Refining a nanobody against a bacterial PaaI family thioesterase

The target was a bacterial PaaI family thioesterase, or possibly one domain of it. Its site consisted of an alanine-rich helical surface and neighbouring strands.

Target sequence: MCTVGGALHGGALMSLADAAGAACAYLNLPPGGSTSTIESKTNFFRAVRGGTVHATSRPLHVGRTLVVVQTDLHDDEHRLVAQTTQTQAVRPPS

Starting nanobody (VHH): QVQLQESGGGLVQAGGSLRLSCAASGNTSSLKYVGWYRQAPGKEREFVAAIGSDGNTLYADSVKGRFTISRDNAKNTVYLQMNSLKPEDTAVYYCASITGQYWGQGTQVTVSS

In silico complex, binder last:
Amino acid sequence: MCTVGGALHGGALMSLADAAGAACAYLNLPPGGSTSTIESKTNFFRAVRGGTVHATSRPLHVGRTLVVVQTDLHDDEHRLVAQTTQTQAVRPPS
Amino acid sequence: QVQLQESGGGLVQAGGSLRLSCAASGNTSSLKYVGWYRQAPGKEREFVAAIGSDGNTLYADSVKGRFTISRDNAKNTVYLQMNSLKPEDTAVYYCASITGQYWGQGTQVTVSS
Repeated sequence: MCTVGGALHGGALMSLADAAGAACAYLNLPPGGSTSTIESKTNFFRAVRGGTVHATSRPLHVGRTLVVVQTDLHDDEHRLVAQTTQTQAVRPPS
Repeated sequence: QVQLQESGGGLVQAGGSLRLSCAASGNTSSLKYVGWYRQAPGKEREFVAAIGSDGNTLYADSVKGRFTISRDNAKNTVYLQMNSLKPEDTAVYYCASITGQYWGQGTQVTVSS
């Protein structure tokens, strides 16, 4: 159970963003491919004290060996609370 | 290694509800996020929802407010409660690890008007 009545720890937001970005990266691969996160950087803009954090991910670059994804995180009032950029290594289908 | 098994698909009228289940077995401690992708005929596979071991959830915009993902750790089972179903929700729903490494066999959901 994540957060009630207080701010989420920075690590919890990074975990959520990493998952959202991984899904986005996967969806941009050829069938059968998979990804793993090489690096991730999160900028934190606003404390989150409760409610749900909403992640929106989009690819910034889709290459043969790397995908770069940006994920914006918003609170229930649609305010930007964090932004994550991550690089995913591409594992092609065997 | 991990095995994922879906159940709960079927035919339902628009506006109705279904609950999908995904039972996980094997070395499930290695799964950080498990969730659902779906694929309709002639369309690309799309993300639906996922839940992490920490309880955090992710939803595609197209299903927010209508679908709820939950987890029963004692049963190693992830659930997708689908309410207010629309014909465009018709697809094969796959339980999967979020990175695409492990997949279930898929379960058909058909929403009639």

Residues are numbered sequentially along each chain, without an antibody numbering scheme. All structures and effects on binding were a prediction model's presumably sensible guesses, and none was measured.

Round 1. The starting binder received glycine in place of Tyr33 in CDR1 and arginine in place of Ile98 in CDR3. Both old residues rested on target Ala19, and Ile98 also met Ala23. Predicted affinity was far lower, and the starting design was kept. No reliable binding arrangement emerged. Removing an aromatic ring or bringing a charge against nonpolar alanines could each have been responsible.

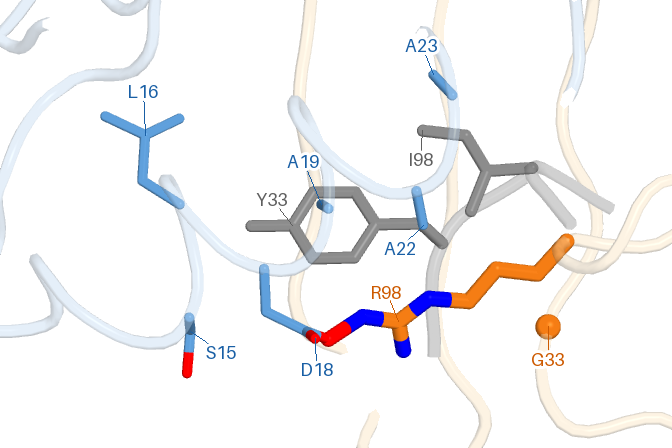
Glycine in place of Tyr33 and arginine in place of Ile98 near target Ala19 and Ala23, with old side chains gray, new ones orange and target residues blue. Each close-up shows one of several predicted models, with close polar atoms joined by dashes; the text counts only contacts that most of the models share.

Round 2. Valine went in place of the binder's Ile98, which lay against target Ala19 and Ala23. Predicted affinity was higher, making this the best design so far. Valine only grazed target Ala19, Ala22, Ala23 and Tyr26. It is branched like isoleucine but one carbon smaller, so it may have let CDR3 settle more comfortably against the helix.

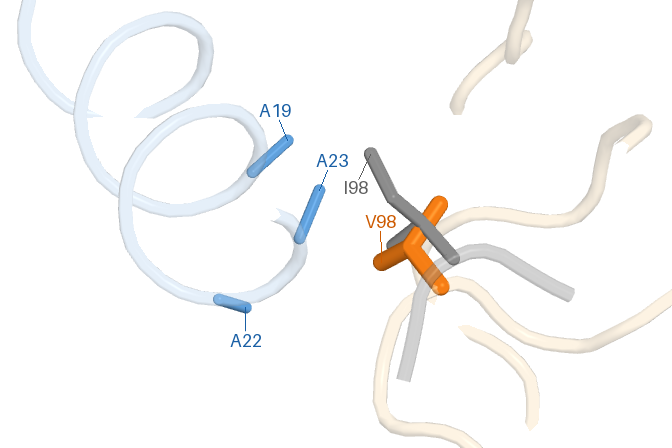
Valine in place of Ile98, beside target Ala19, Ala22 and Ala23.

Round 3. The binder took isoleucine in place of Thr57 in CDR2 and leucine in place of Gly100 in CDR3. Thr57 shared a backbone hydrogen bond with target Ala7, while Gly100 brushed target Tyr26, Gly33 and Ser34. The pair gave much lower predicted affinity and was dropped. The binder could not be placed with confidence, perhaps because leucine needed room that glycine did not, although neither change was tested alone.

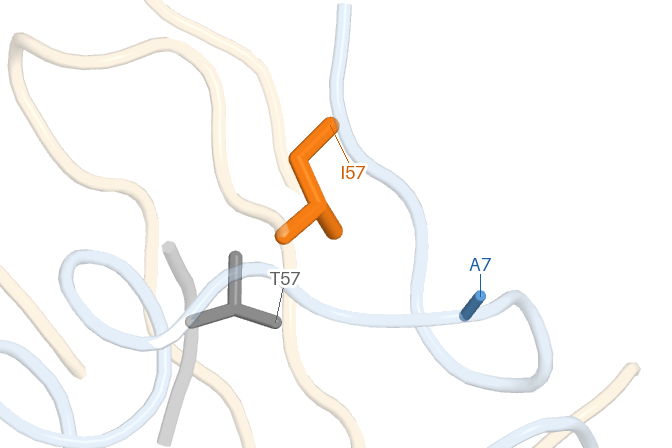
Isoleucine in place of Thr57, near target Ala7.

Round 4. Isoleucine in place of Leu58 in CDR2 was paired with proline in place of Val98. The leucine covered target Leu16, Ala19 and Ala20, and the valine lightly touched the same helix. Predicted affinity fell far below that of the best design so far, and no convincing complex formed. Proline may have distorted CDR3, or isoleucine's different branching may have spoiled the fit.

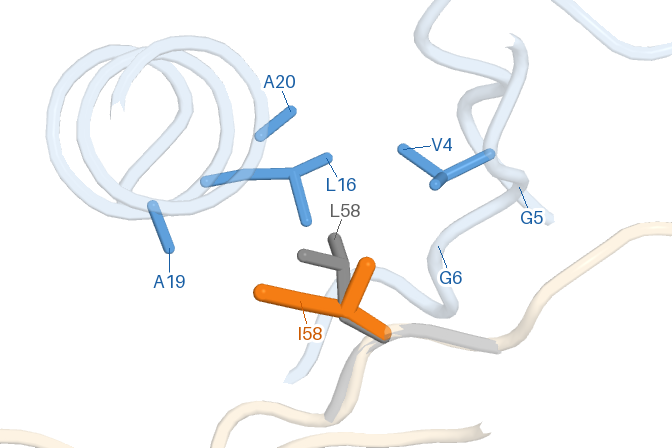
Isoleucine in place of Leu58, overlaid on the earlier design's pose near target Leu16, Ala19 and Ala20.

Round 5. Asparagine was tried in place of Thr99, a CDR3 residue that leaned on target Thr35 and made a backbone-to-backbone hydrogen bond with it. Predicted affinity was essentially unchanged, so the change was not adopted. Asparagine kept that bond and traded the packing for a hydrogen bond to the backbone of Thr35, apparently an even exchange.

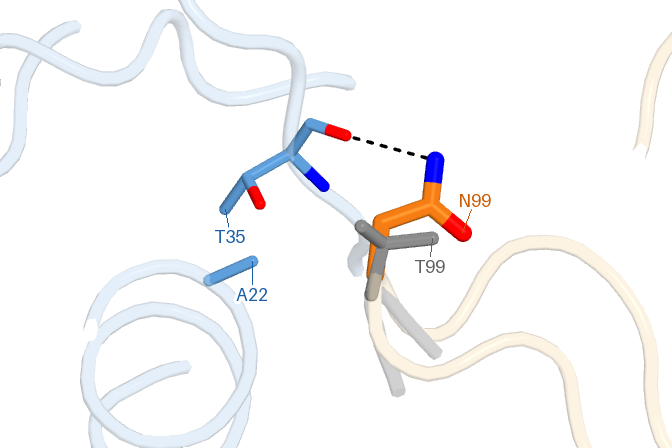
Asparagine in place of Thr99, with target Ala22 and Thr35.

Round 6. This round put leucine in place of Gly52 in CDR2 and glutamate in place of Gln101 in CDR3. The glycine had no lasting contact, and the glutamine just reached target Ser34 and Arg91. Predicted affinity came out higher, and both changes were carried forward. Leu52 settled onto target Ser15, Leu16 and Ala19, while Glu101 formed a salt bridge with Arg91. Elsewhere, binder Tyr33 moved its hydrogen bond from target Ser15 to Asp18, and binder Arg45 gained packing against target Tyr26. Binder Phe47 and Asp54 lost contacts with target Val4 and Ser15, respectively. Filling a gap over the helix and pairing opposite charges could both have helped, but their shares could not be separated.

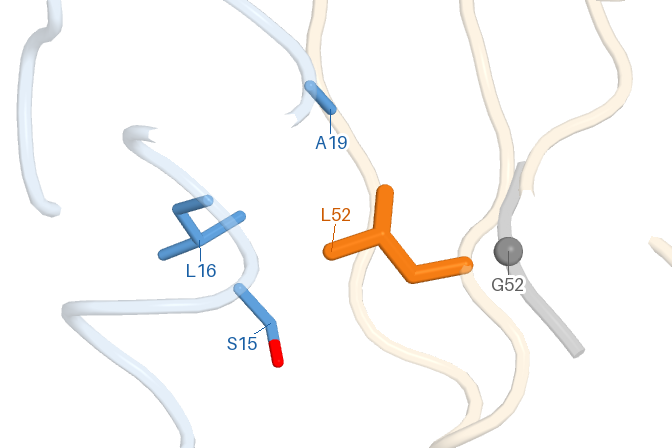
Leucine in place of Gly52, beside target Ser15, Leu16 and Ala19.

Round 7. Phenylalanine went in place of the binder's Val98, which now sat against target Ala22 and Ala23. The result was a far lower predicted affinity, with no dependable placement of the binder. Since even isoleucine had done less well than valine, the ring was probably too large for this space.

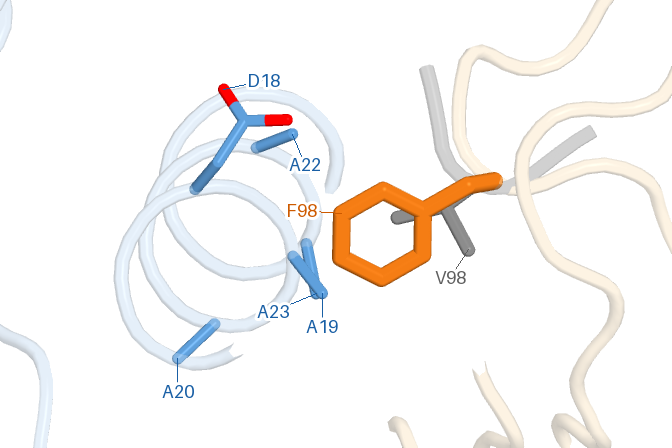
Phenylalanine in place of Val98, near target Ala19, Ala22 and Ala23.

Round 8. The binder received phenylalanine in place of Gly100, which skimmed target Tyr26, Gly33 and Ser34. Predicted affinity dropped sharply, and glycine stayed. The model found no trustworthy complex. Although a nearby tyrosine can offer aromatic packing, the loop probably passed too close to the target to admit a ring.

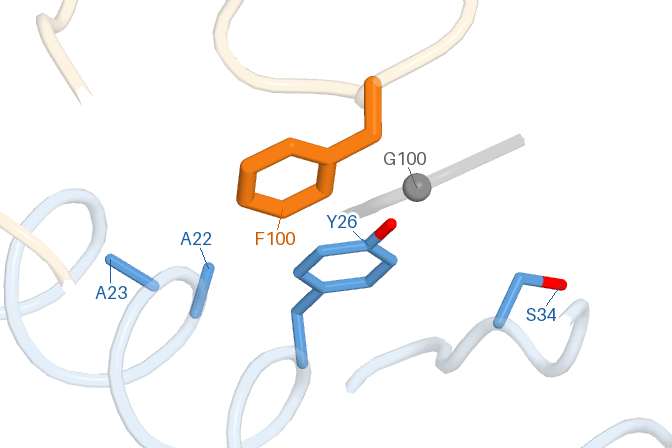
Phenylalanine in place of Gly100, near target Tyr26 and Ser34.

Round 9. Arginine was introduced in place of both Lys32 in CDR1 and Asn56 in CDR2. The lysine formed a salt bridge with target Asp18, and the asparagine made glancing contact with target Ala12 and Leu16. Predicted affinity was lower, so neither change was kept. Arg32 preserved the salt bridge and Arg56 lay against Leu16, but binder Arg45 lost its packing on target Tyr26. That loss may have mattered, though the contacts gave no clear explanation.

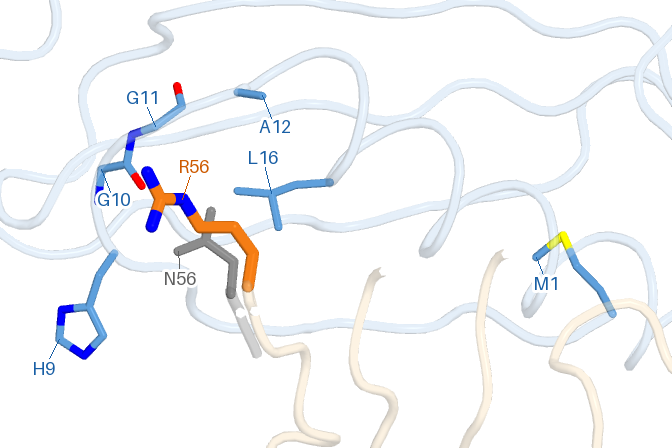
Arginine in place of Asn56, near target Ala12 and Leu16.

Round 10. Glutamine in place of Tyr33 was combined with asparagine in place of Thr99. The binder's tyrosine touched target Asp18 and Ala19 and hydrogen-bonded to Asp18, while the threonine held its backbone bond with target Thr35. With higher predicted affinity, this became the best design so far. Gln33 retained the Asp18 bond and the Ala19 contact, and Asn99 added a bond to the Thr35 backbone. Binder Asp54 regained its bond to target Ser15, while binder Lys32 lost its salt bridge. Asparagine alone had been neutral in round 5, which hinted that the slimmer glutamine helped, but that test used an earlier design.

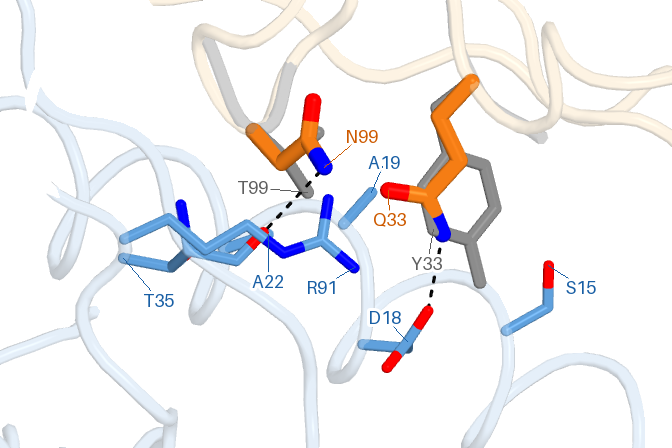
Glutamine in place of Tyr33 and asparagine in place of Thr99, with target Asp18, Ala19 and Thr35.

Round 11. CDR3 took leucine in place of Val98 and aspartate in place of Gly100. The valine contacted target Ala22 and Ala23, and the glycine lay lightly against target Tyr26, Gly33 and Ser34. Predicted affinity was much lower, and the binder's position became uncertain. Both changes added bulk where space seemed scarce, so either could have caused the loss.

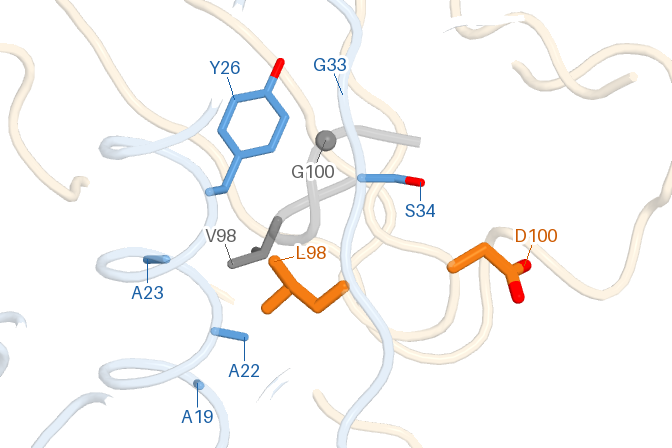
Leucine in place of Val98 and aspartate in place of Gly100, near target Ala22, Ala23, Tyr26 and Ser34.

Round 12. The changes were asparagine in place of Leu52, which covered target Ser15, Leu16 and Ala19, and aspartate in place of Glu101, the partner of target Arg91. Together they lowered predicted affinity greatly and were discarded. No credible binding mode remained. A polar amide may have suited the largely nonpolar patch poorly, and the shorter acid may have struggled to reach the arginine.

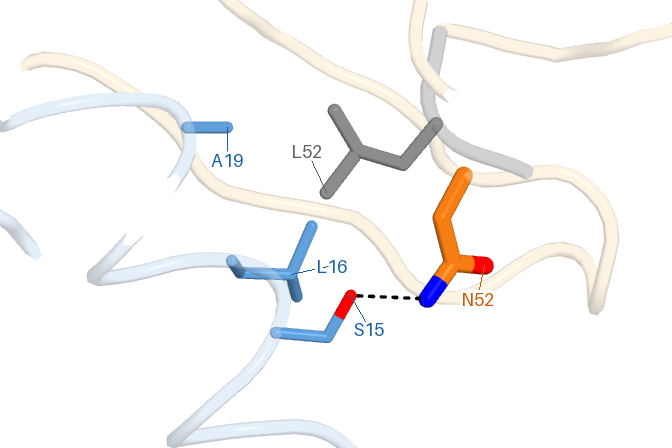
Asparagine in place of Leu52, beside target Ser15, Leu16 and Ala19.

Round 13. Tyrosine went in place of Val98 and aspartate in place of Asn99. The binder's valine rested on target Ala22 and Ala23, and its asparagine bonded to the backbone of target Thr35. Predicted affinity was far lower, without a reliable complex to inspect. Tyrosine probably crowded the helix, as inferred for phenylalanine, while aspartate lacked the side-chain hydrogen bond donor of asparagine.

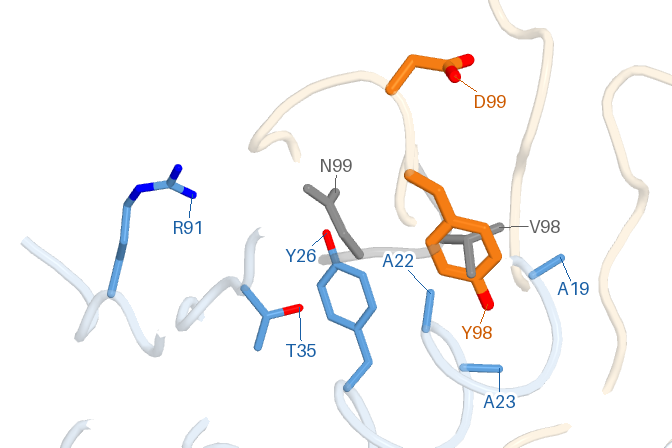
Tyrosine in place of Val98 and aspartate in place of Asn99, near target Ala22, Ala23 and Thr35.

Round 14. Asparagine was tested alone in place of the binder's Gly100, which grazed target Tyr26, Gly33 and Ser34. Even this modest side chain left predicted affinity far lower and the binder without a well-defined position. Every replacement tried here had fared badly, suggesting a need for glycine's small size or its backbone flexibility.

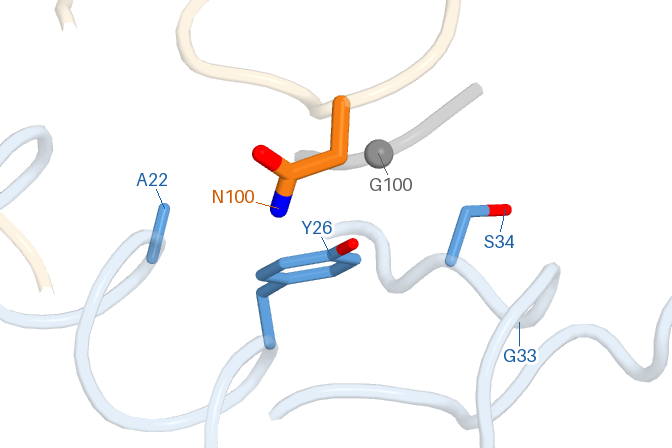
Asparagine in place of Gly100, near target Tyr26, Gly33 and Ser34.

Round 15. The binder received valine in place of Leu58, which lay over target Ala19 and Ala20. Predicted affinity was lower, and leucine was retained. Valine contacted target Leu16 instead, while binder Leu52 lost its own contact with that residue. The shorter side chain seemed unable to reach the alanines.

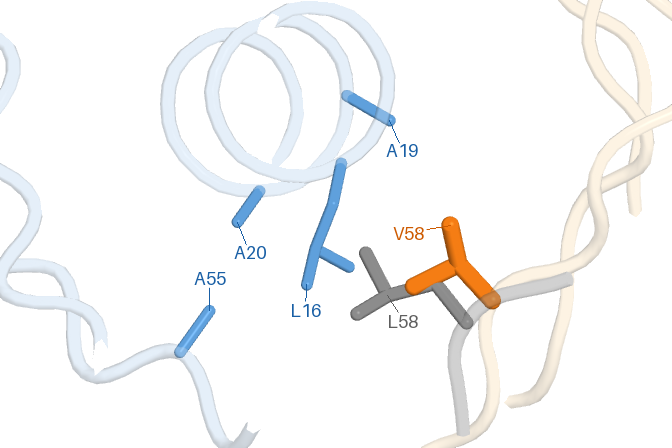
Valine in place of Leu58, with target Leu16, Ala19 and Ala20.

Round 16. Isoleucine in place of Leu58, the binder's contact with target Ala19 and Ala20, was now tried by itself. It gave lower predicted affinity than the best design so far. Isoleucine reached target Leu16 and Ala19 but missed Ala20, and binder Leu52 again lost Leu16. Because isoleucine matches leucine in size but branches next to the backbone, as valine does, shape was the likely cause.

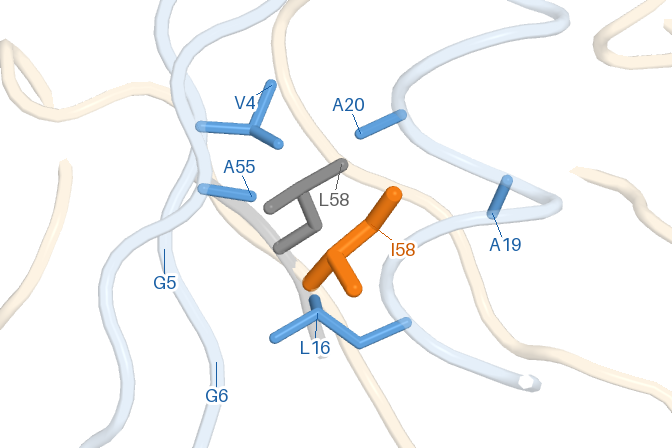
Isoleucine in place of Leu58, with target Leu16, Ala19 and Ala20.

The best design overall came from round 10. It carried glutamine in place of Tyr33, leucine in place of Gly52, valine in place of Ile98, asparagine in place of Thr99 and glutamate in place of Gln101. Its predicted affinity was far higher than the starting design's, and its interface was modelled with moderate confidence.

Final nanobody: QVQLQESGGGLVQAGGSLRLSCAASGNTSSLKQVGWYRQAPGKEREFVAAILSDGNTLYADSVKGRFTISRDNAKNTVYLQMNSLKPEDTAVYYCASVNGEYWGQGTQVTVSS

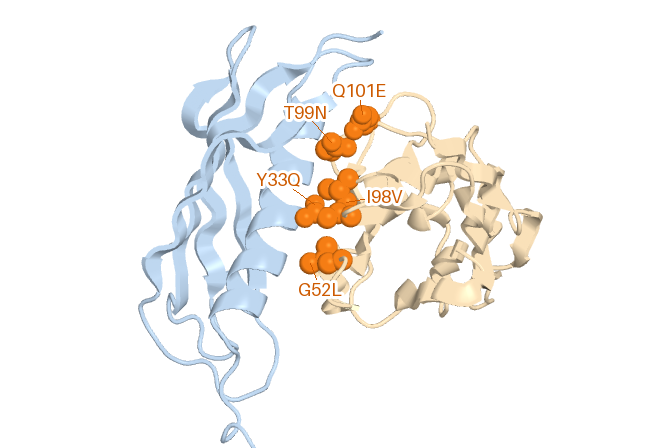
The whole final complex, with the target pale blue, the binder pale orange and side chains that differ from the start as orange spheres.

Against this target, the predictions favored closely fitted nonpolar side chains along the helix: binder Leu52 over target Ser15, Leu16 and Ala19, binder Leu58 over Ala19 and Ala20, and the small binder Val98 against Ala22 and Ala23. The binder's framework residues Tyr37, Arg45, Phe47 and Trp103, which were never varied, engaged the patch formed by target Ala23, Tyr26 and Leu27. Around this core, the favored design had matched polar partners: binder Gln33 with target Asp18, Asp54 with target Ser15, Asn99 with the backbone of target Thr35, and Glu101 with target Arg91. The predictions argued against larger side chains at binder position 98, against valine or isoleucine at 58, and against replacing Gly100, however slight its contacts looked. They also disfavored combining a polar residue at 52 with a shorter acid at 101.